Substitutions in an Antibody Fv Directed at a Cupin Barrel

The starting design is an antibody Fv set against a Cupin 2 conserved barrel domain protein from the Patescibacteria group. Every structure and binding outcome described here comes from prediction, and none from measurement.

Target sequence: MHEPAPEELWRRKLVDEGFDNVYIWRDAPHAEYHDHSHPFTSAHIILDGEMRVVSEKEGRILRPGDRMDVIAGTIHSVAMGDEGCRYIVAEKH

Starting design: VH: EVQLVQSGAEVKKPGESLKISCKGSGYDFKGYYIGWVRQMPGKGLEWMGIIYPKDSDTRYSPSFQGQVTISADKSISTAYLQWSSLKASDTAMYYCARSKDSPFALDFWGQGTLVTVSS VL: DIVMTQSPDSLAVSLGERATINCKSSQSIFHSLSGKYPLAWYQQKPGQPPKLLIYWASTRASGVPDRFSGSGSGTDFTLTISSLQAEDVAVYYCQQGFFMLLTFGQGTKVEIK

Residues are numbered sequentially along each chain. Light CDR-L1 reaches into the barrel, where light Leu33 rests against target His44, Met51, Val78 and Tyr87, and the loop's backbone hydrogen-bonds to target His36. Aromatic residues from both chains cover target Tyr23, Trp25 and Tyr33. Heavy Tyr33, Tyr52, Asp55 and Asp57 surround target Arg26. Each mutant is made from, and compared with, the running best.

1. Changing heavy tyrosine 33 to leucine and light serine 34 to threonine gives a large predicted loss. The tyrosine had hydrogen-bonded to target Arg26, and the serine had leaned on target Tyr33. Removing the ring or crowding the light loop could be responsible, but the mutant has no reliable pose to examine.

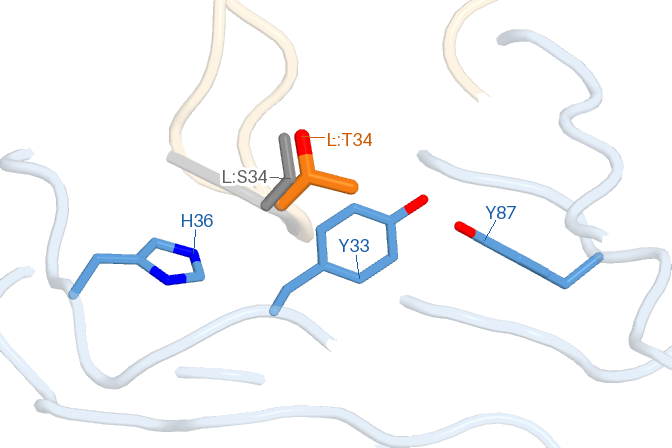
Light serine 34 to threonine beside target Tyr33, His36 and Tyr87, with the old side chain gray, the new one orange and the target blue. Each close-up shows one of several predicted models, with close polar atoms joined by dashes; a bond that most other predictions lack is treated as absent in the text.

2. With light serine 34 to glycine alone, predicted affinity rises. The glycine only grazes target Tyr33 and His36, but nearby light His31 gains hydrogen bonds to target Tyr23 and Tyr33 and packs against target Tyr87. A smaller, more flexible residue probably lets the loop settle more closely. This mutant becomes the running best.

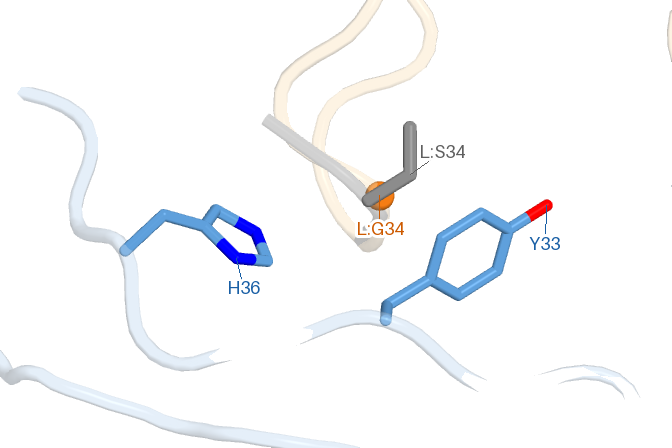
Light serine 34 to glycine, with target Tyr33 and His36.

3. Heavy aspartate 57 to leucine, paired with light leucine 33 to isoleucine, is strongly disfavored by the calculation. No dependable pose emerges. Leucine cannot keep the aspartate's salt bridge to target Arg26, and isoleucine, which branches nearer the backbone, may fit the barrel pocket poorly. Either could explain the result.

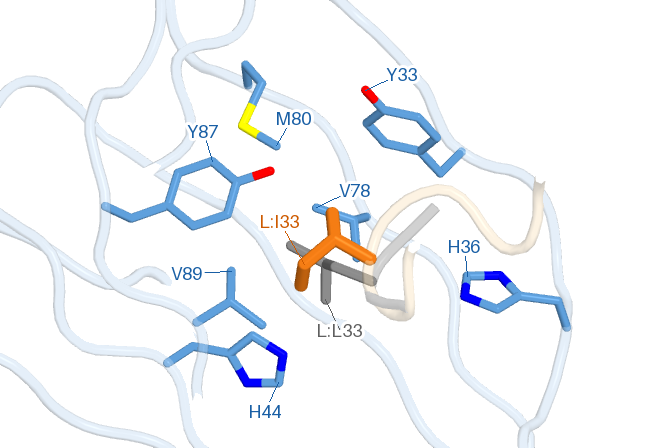
Light leucine 33 to isoleucine among target His36, His44, Val78 and Tyr87.

4. Predicted affinity falls when heavy lysine 100 to arginine accompanies light glycine 34 to serine. The lysine had only brushed target Ala28, and the arginine finds no stable partner. The restored serine again leans on target Tyr33, while light His31 loses the contacts it gained in mutant 2. This mirror image points to the serine as the likelier cause.

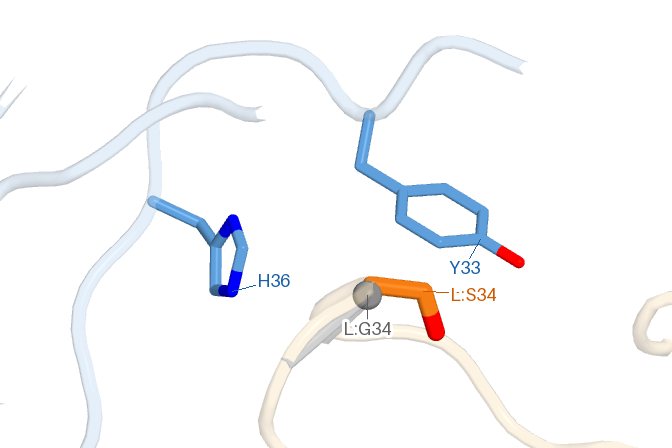
Light glycine 34 to serine, near target Tyr33 and His36.

5. Light glycine 35 to lysine and light phenylalanine 98 to isoleucine together bring a steep predicted loss. The glycine's backbone had bonded to target His36, and the phenylalanine had lain against target Tyr23 and Trp25. Lysine may distort the loop and isoleucine offers no flat ring, but with the pose uncertain, both explanations remain conjecture.

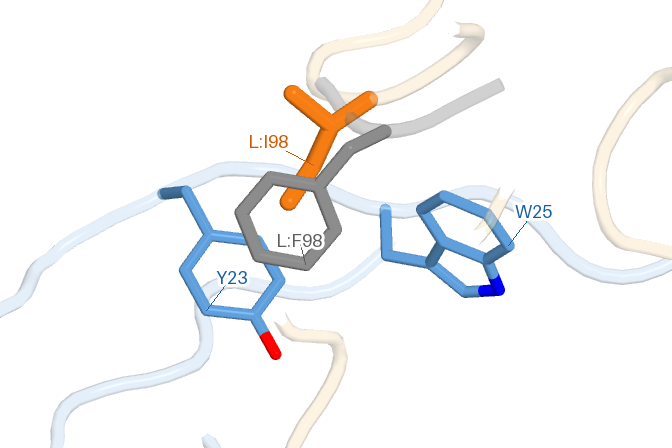
Light phenylalanine 98 to isoleucine, with target Tyr23 and Trp25.

6. For heavy aspartate 55 to isoleucine with light glycine 34 to tyrosine, predicted affinity decreases sharply, and the Fv cannot be placed with confidence. One substitution removes a salt bridge to target Arg26. The other puts a large ring where even serine seems to be a hindrance. Their effects cannot be separated.

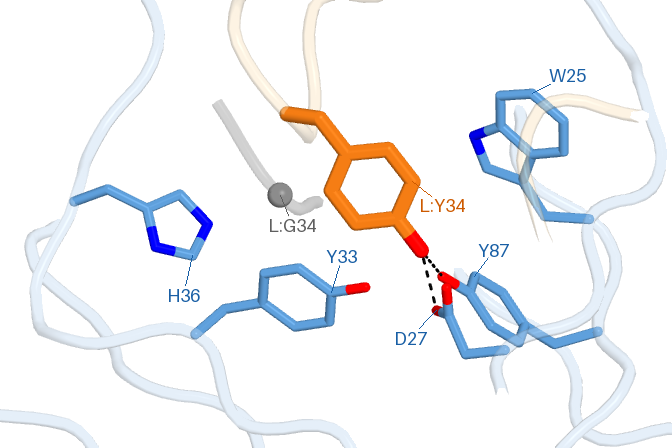
Light glycine 34 to tyrosine amid target Trp25, Asp27, Tyr33, His36 and Tyr87.

7. Heavy serine 102 to leucine is disfavored by the calculation. In CDR-H3, the serine packs against target Trp25 and hydrogen-bonds to the backbone of target Arg26, whereas leucine holds no lasting contact. The position appears better suited to a small polar side chain.

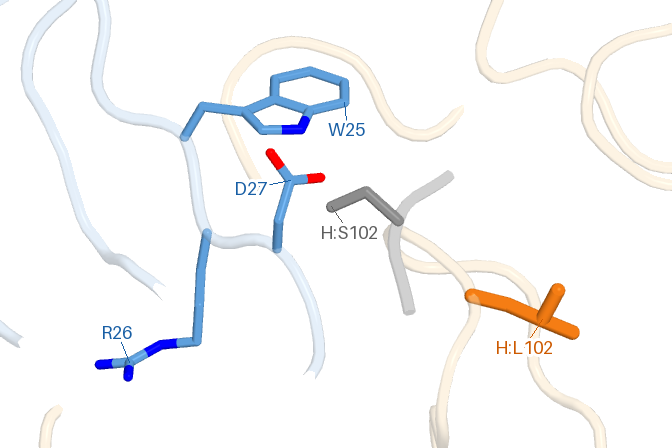
Heavy serine 102 to leucine, alongside target Trp25, Arg26 and Asp27.

8. Combining heavy tyrosine 52 to histidine with light phenylalanine 98 to tyrosine yields a predicted gain. The histidine packs against and hydrogen-bonds to target Arg26, which its predecessor scarcely reached in the running best. Light Tyr98 gives up target Trp25 but stays on target Tyr23, and its hydroxyl allows a hydrogen bond to target Asn21. Light Lys36 also comes to rest on target Tyr33. Either polar ring may account for the gain, and both are carried forward.

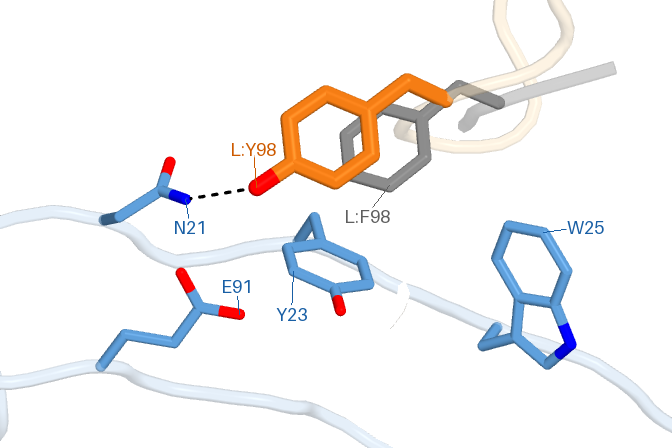
Light phenylalanine 98 to tyrosine, with target Asn21, Tyr23, Trp25 and Glu91.

9. Predicted affinity increases with light lysine 36 to leucine and light phenylalanine 99 to alanine. Leucine packs on target Tyr33 as lysine did, perhaps at less cost because it brings no charge to the ring. Alanine keeps the contact with target Tyr23 but no longer reaches target Asn21. The contacts alone do not explain the gain. Both substitutions enter the running best.

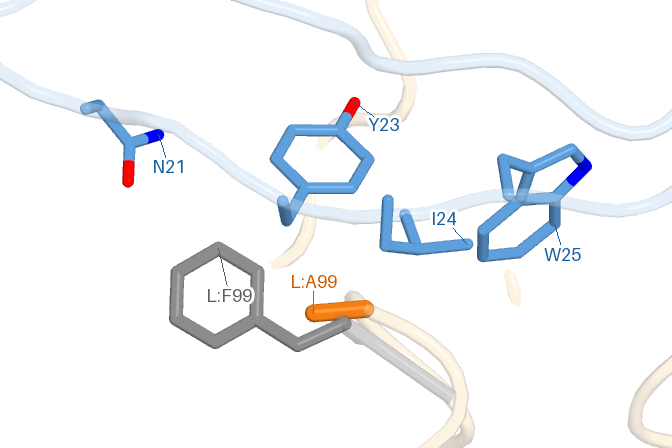
Light phenylalanine 99 to alanine, near target Asn21, Tyr23, Ile24 and Trp25.

10. Light histidine 31 to tyrosine, together with light glycine 97 to tryptophan, produces a large predicted loss. The histidine had formed hydrogen bonds with target Tyr23, Trp25, Tyr33 and Tyr87. Tyrosine keeps only the last and adds one to target Asp27. The tryptophan presses on target Trp25, which glycine barely met, and heavy Tyr32 loses its contact with target Ala28. The added bulk plausibly disturbs a closely fitted network, though neither substitution is tested alone.

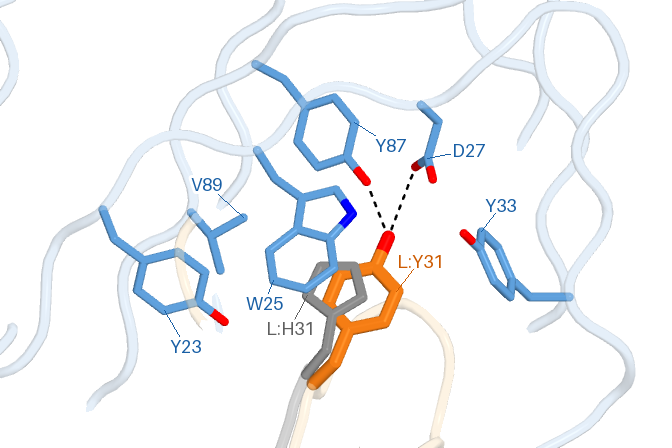
Light histidine 31 to tyrosine among target Tyr23, Trp25, Asp27, Tyr33 and Tyr87.

11. Heavy glycine 31 to tyrosine leaves predicted affinity essentially unchanged. Where glycine only skimmed target Pro29, the ring packs against both it and target Glu83. Extra contact with these loops seems to be worth little, and the substitution is not kept.

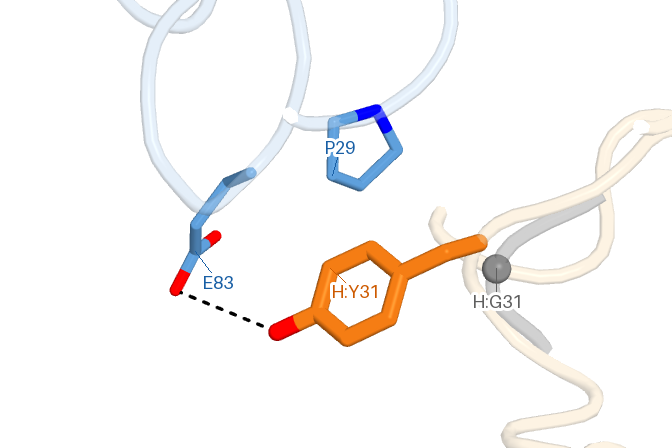
Heavy glycine 31 to tyrosine, with target Pro29 and Glu83.

12. The calculation is indifferent to heavy tyrosine 33 to phenylalanine with light leucine 101 to arginine. Phenylalanine packs on target Arg26 just as tyrosine does, suggesting that the hydroxyl is dispensable, and heavy His52 regains a hydrogen bond to that arginine. Neither residue at light position 101 engages the target steadily. The running best stands.

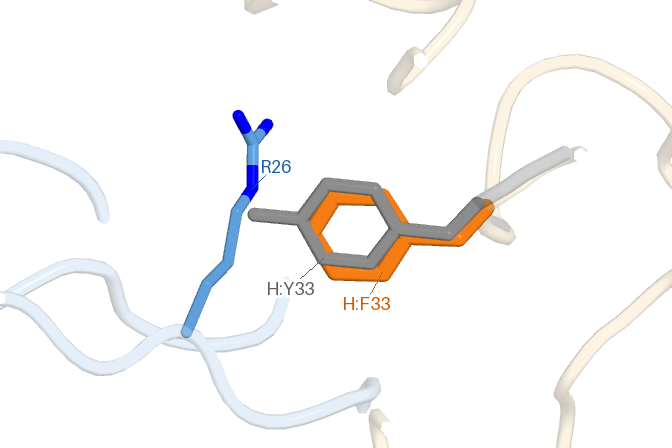
Heavy tyrosine 33 to phenylalanine, beside target Arg26.

13. Heavy glycine 31 to tyrosine, now joined by heavy aspartate 57 to glutamate, gives neither a predicted gain nor a loss. The tyrosine again covers target Pro29 and Glu83. The longer acid retains the salt bridge to target Arg26 and adds one to target Arg86, yet brings no evident benefit. Neither is adopted.

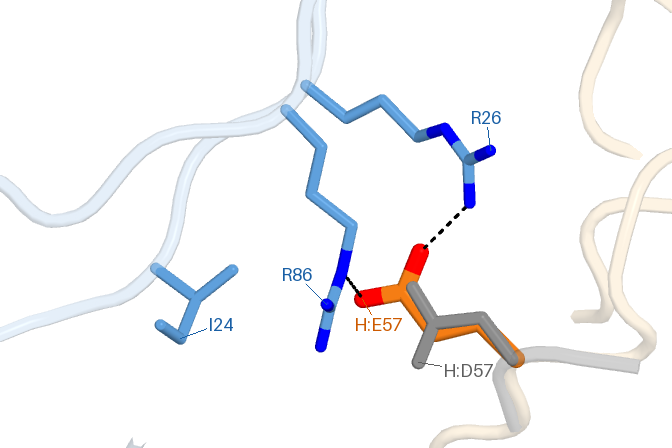
Heavy aspartate 57 to glutamate, with target Ile24, Arg26 and Arg86.

14. After heavy aspartate 101 to lysine, predicted affinity holds level. Neither side chain makes a persistent target contact, which probably explains why reversing the charge is tolerated. The aspartate stays.

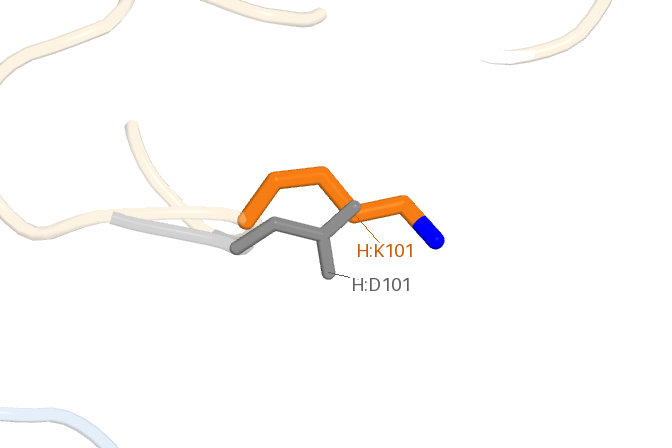
Heavy aspartate 101 to lysine, with no target residue close enough to be drawn.

15. Light serine 32 to histidine and light methionine 100 to phenylalanine make predicted affinity fall steeply. The histidine spreads onto target Ser42 and Val89 but loses the serine's hydrogen bond to target Glu91. The phenylalanine extends from target Trp25 to target Ile24 and Arg26. Meanwhile, light His31 loses its hydrogen bonds to target Tyr33 and Tyr87. Broader packing seems a poor exchange for these bonds, whichever substitution is chiefly responsible.

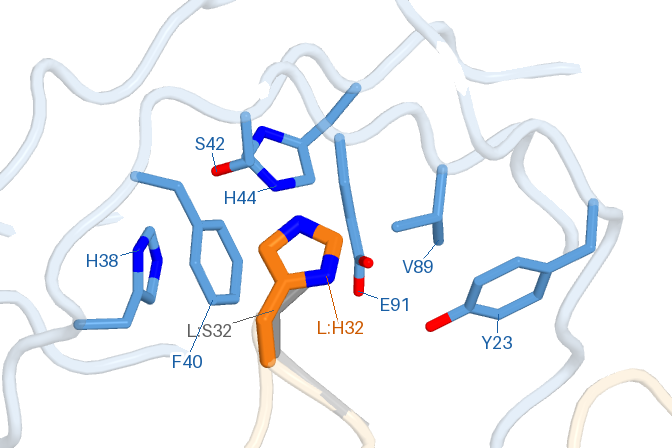
Light serine 32 to histidine, surrounded by target His38, Phe40, Ser42, Val89 and Glu91.

16. Heavy tyrosine 33 to phenylalanine plus heavy aspartate 57 to glutamate makes no appreciable difference to predicted affinity. The ring still packs on target Arg26, and the acid again bridges target Arg26 and Arg86. Both substitutions preserve the chemistry around Arg26, which likely explains their tolerance. Neither is carried forward.

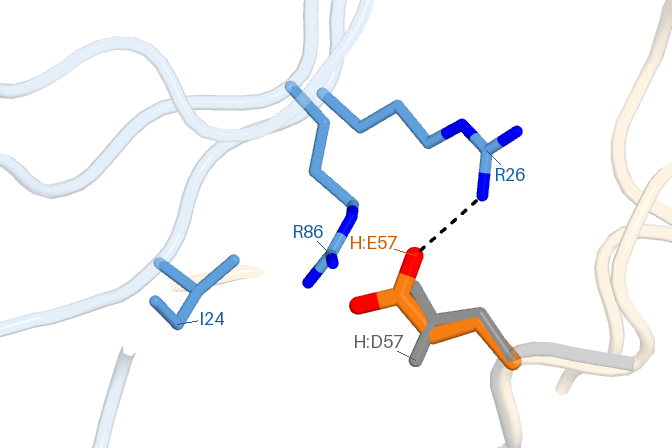
Heavy aspartate 57 to glutamate, near target Ile24, Arg26 and Arg86.

The best design overall is mutant 9, with a large predicted gain over the start and a confidently modelled interface. It carries heavy tyrosine 52 to histidine and, in the light chain, serine 34 to glycine, lysine 36 to leucine, phenylalanine 98 to tyrosine and phenylalanine 99 to alanine.

Final design: VH: EVQLVQSGAEVKKPGESLKISCKGSGYDFKGYYIGWVRQMPGKGLEWMGIIHPKDSDTRYSPSFQGQVTISADKSISTAYLQWSSLKASDTAMYYCARSKDSPFALDFWGQGTLVTVSS VL: DIVMTQSPDSLAVSLGERATINCKSSQSIFHSLGGLYPLAWYQQKPGQPPKLLIYWASTRASGVPDRFSGSGSGTDFTLTISSLQAEDVAVYYCQQGYAMLLTFGQGTKVEIK

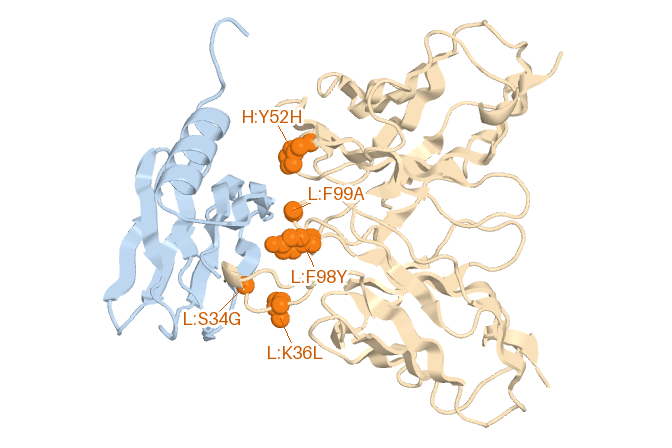
The final complex, with the target pale blue, the binder pale orange and the side chains that differ from the start as orange spheres.

Against this target, the predictions favor a compact CDR-L1 seated in the barrel. Light His31 supplies hydrogen bonds among the target's aromatic residues, light Ser32 bonds to target Glu91, and light Leu33 fills the pocket. Glycines at light positions 34 and 35 appear to let the loop lie close to target Tyr33 and His36. Light Leu36, Tyr98 and Ala99 suit the surrounding aromatic surface, although each was introduced as part of a pair.

On the heavy chain, the calculation favors enclosing target Arg26 with rings at positions 33 and 52 and acids at 55 and 57, with a small polar residue at 102. Phenylalanine serves at heavy position 33, as does glutamate at 57. The predictions argue against enlarging light positions 31, 32, 34 and 35 or placing aliphatic side chains around target Arg26, though this evidence comes mostly from double mutants. Added contact at the rim earns no predicted gain by itself.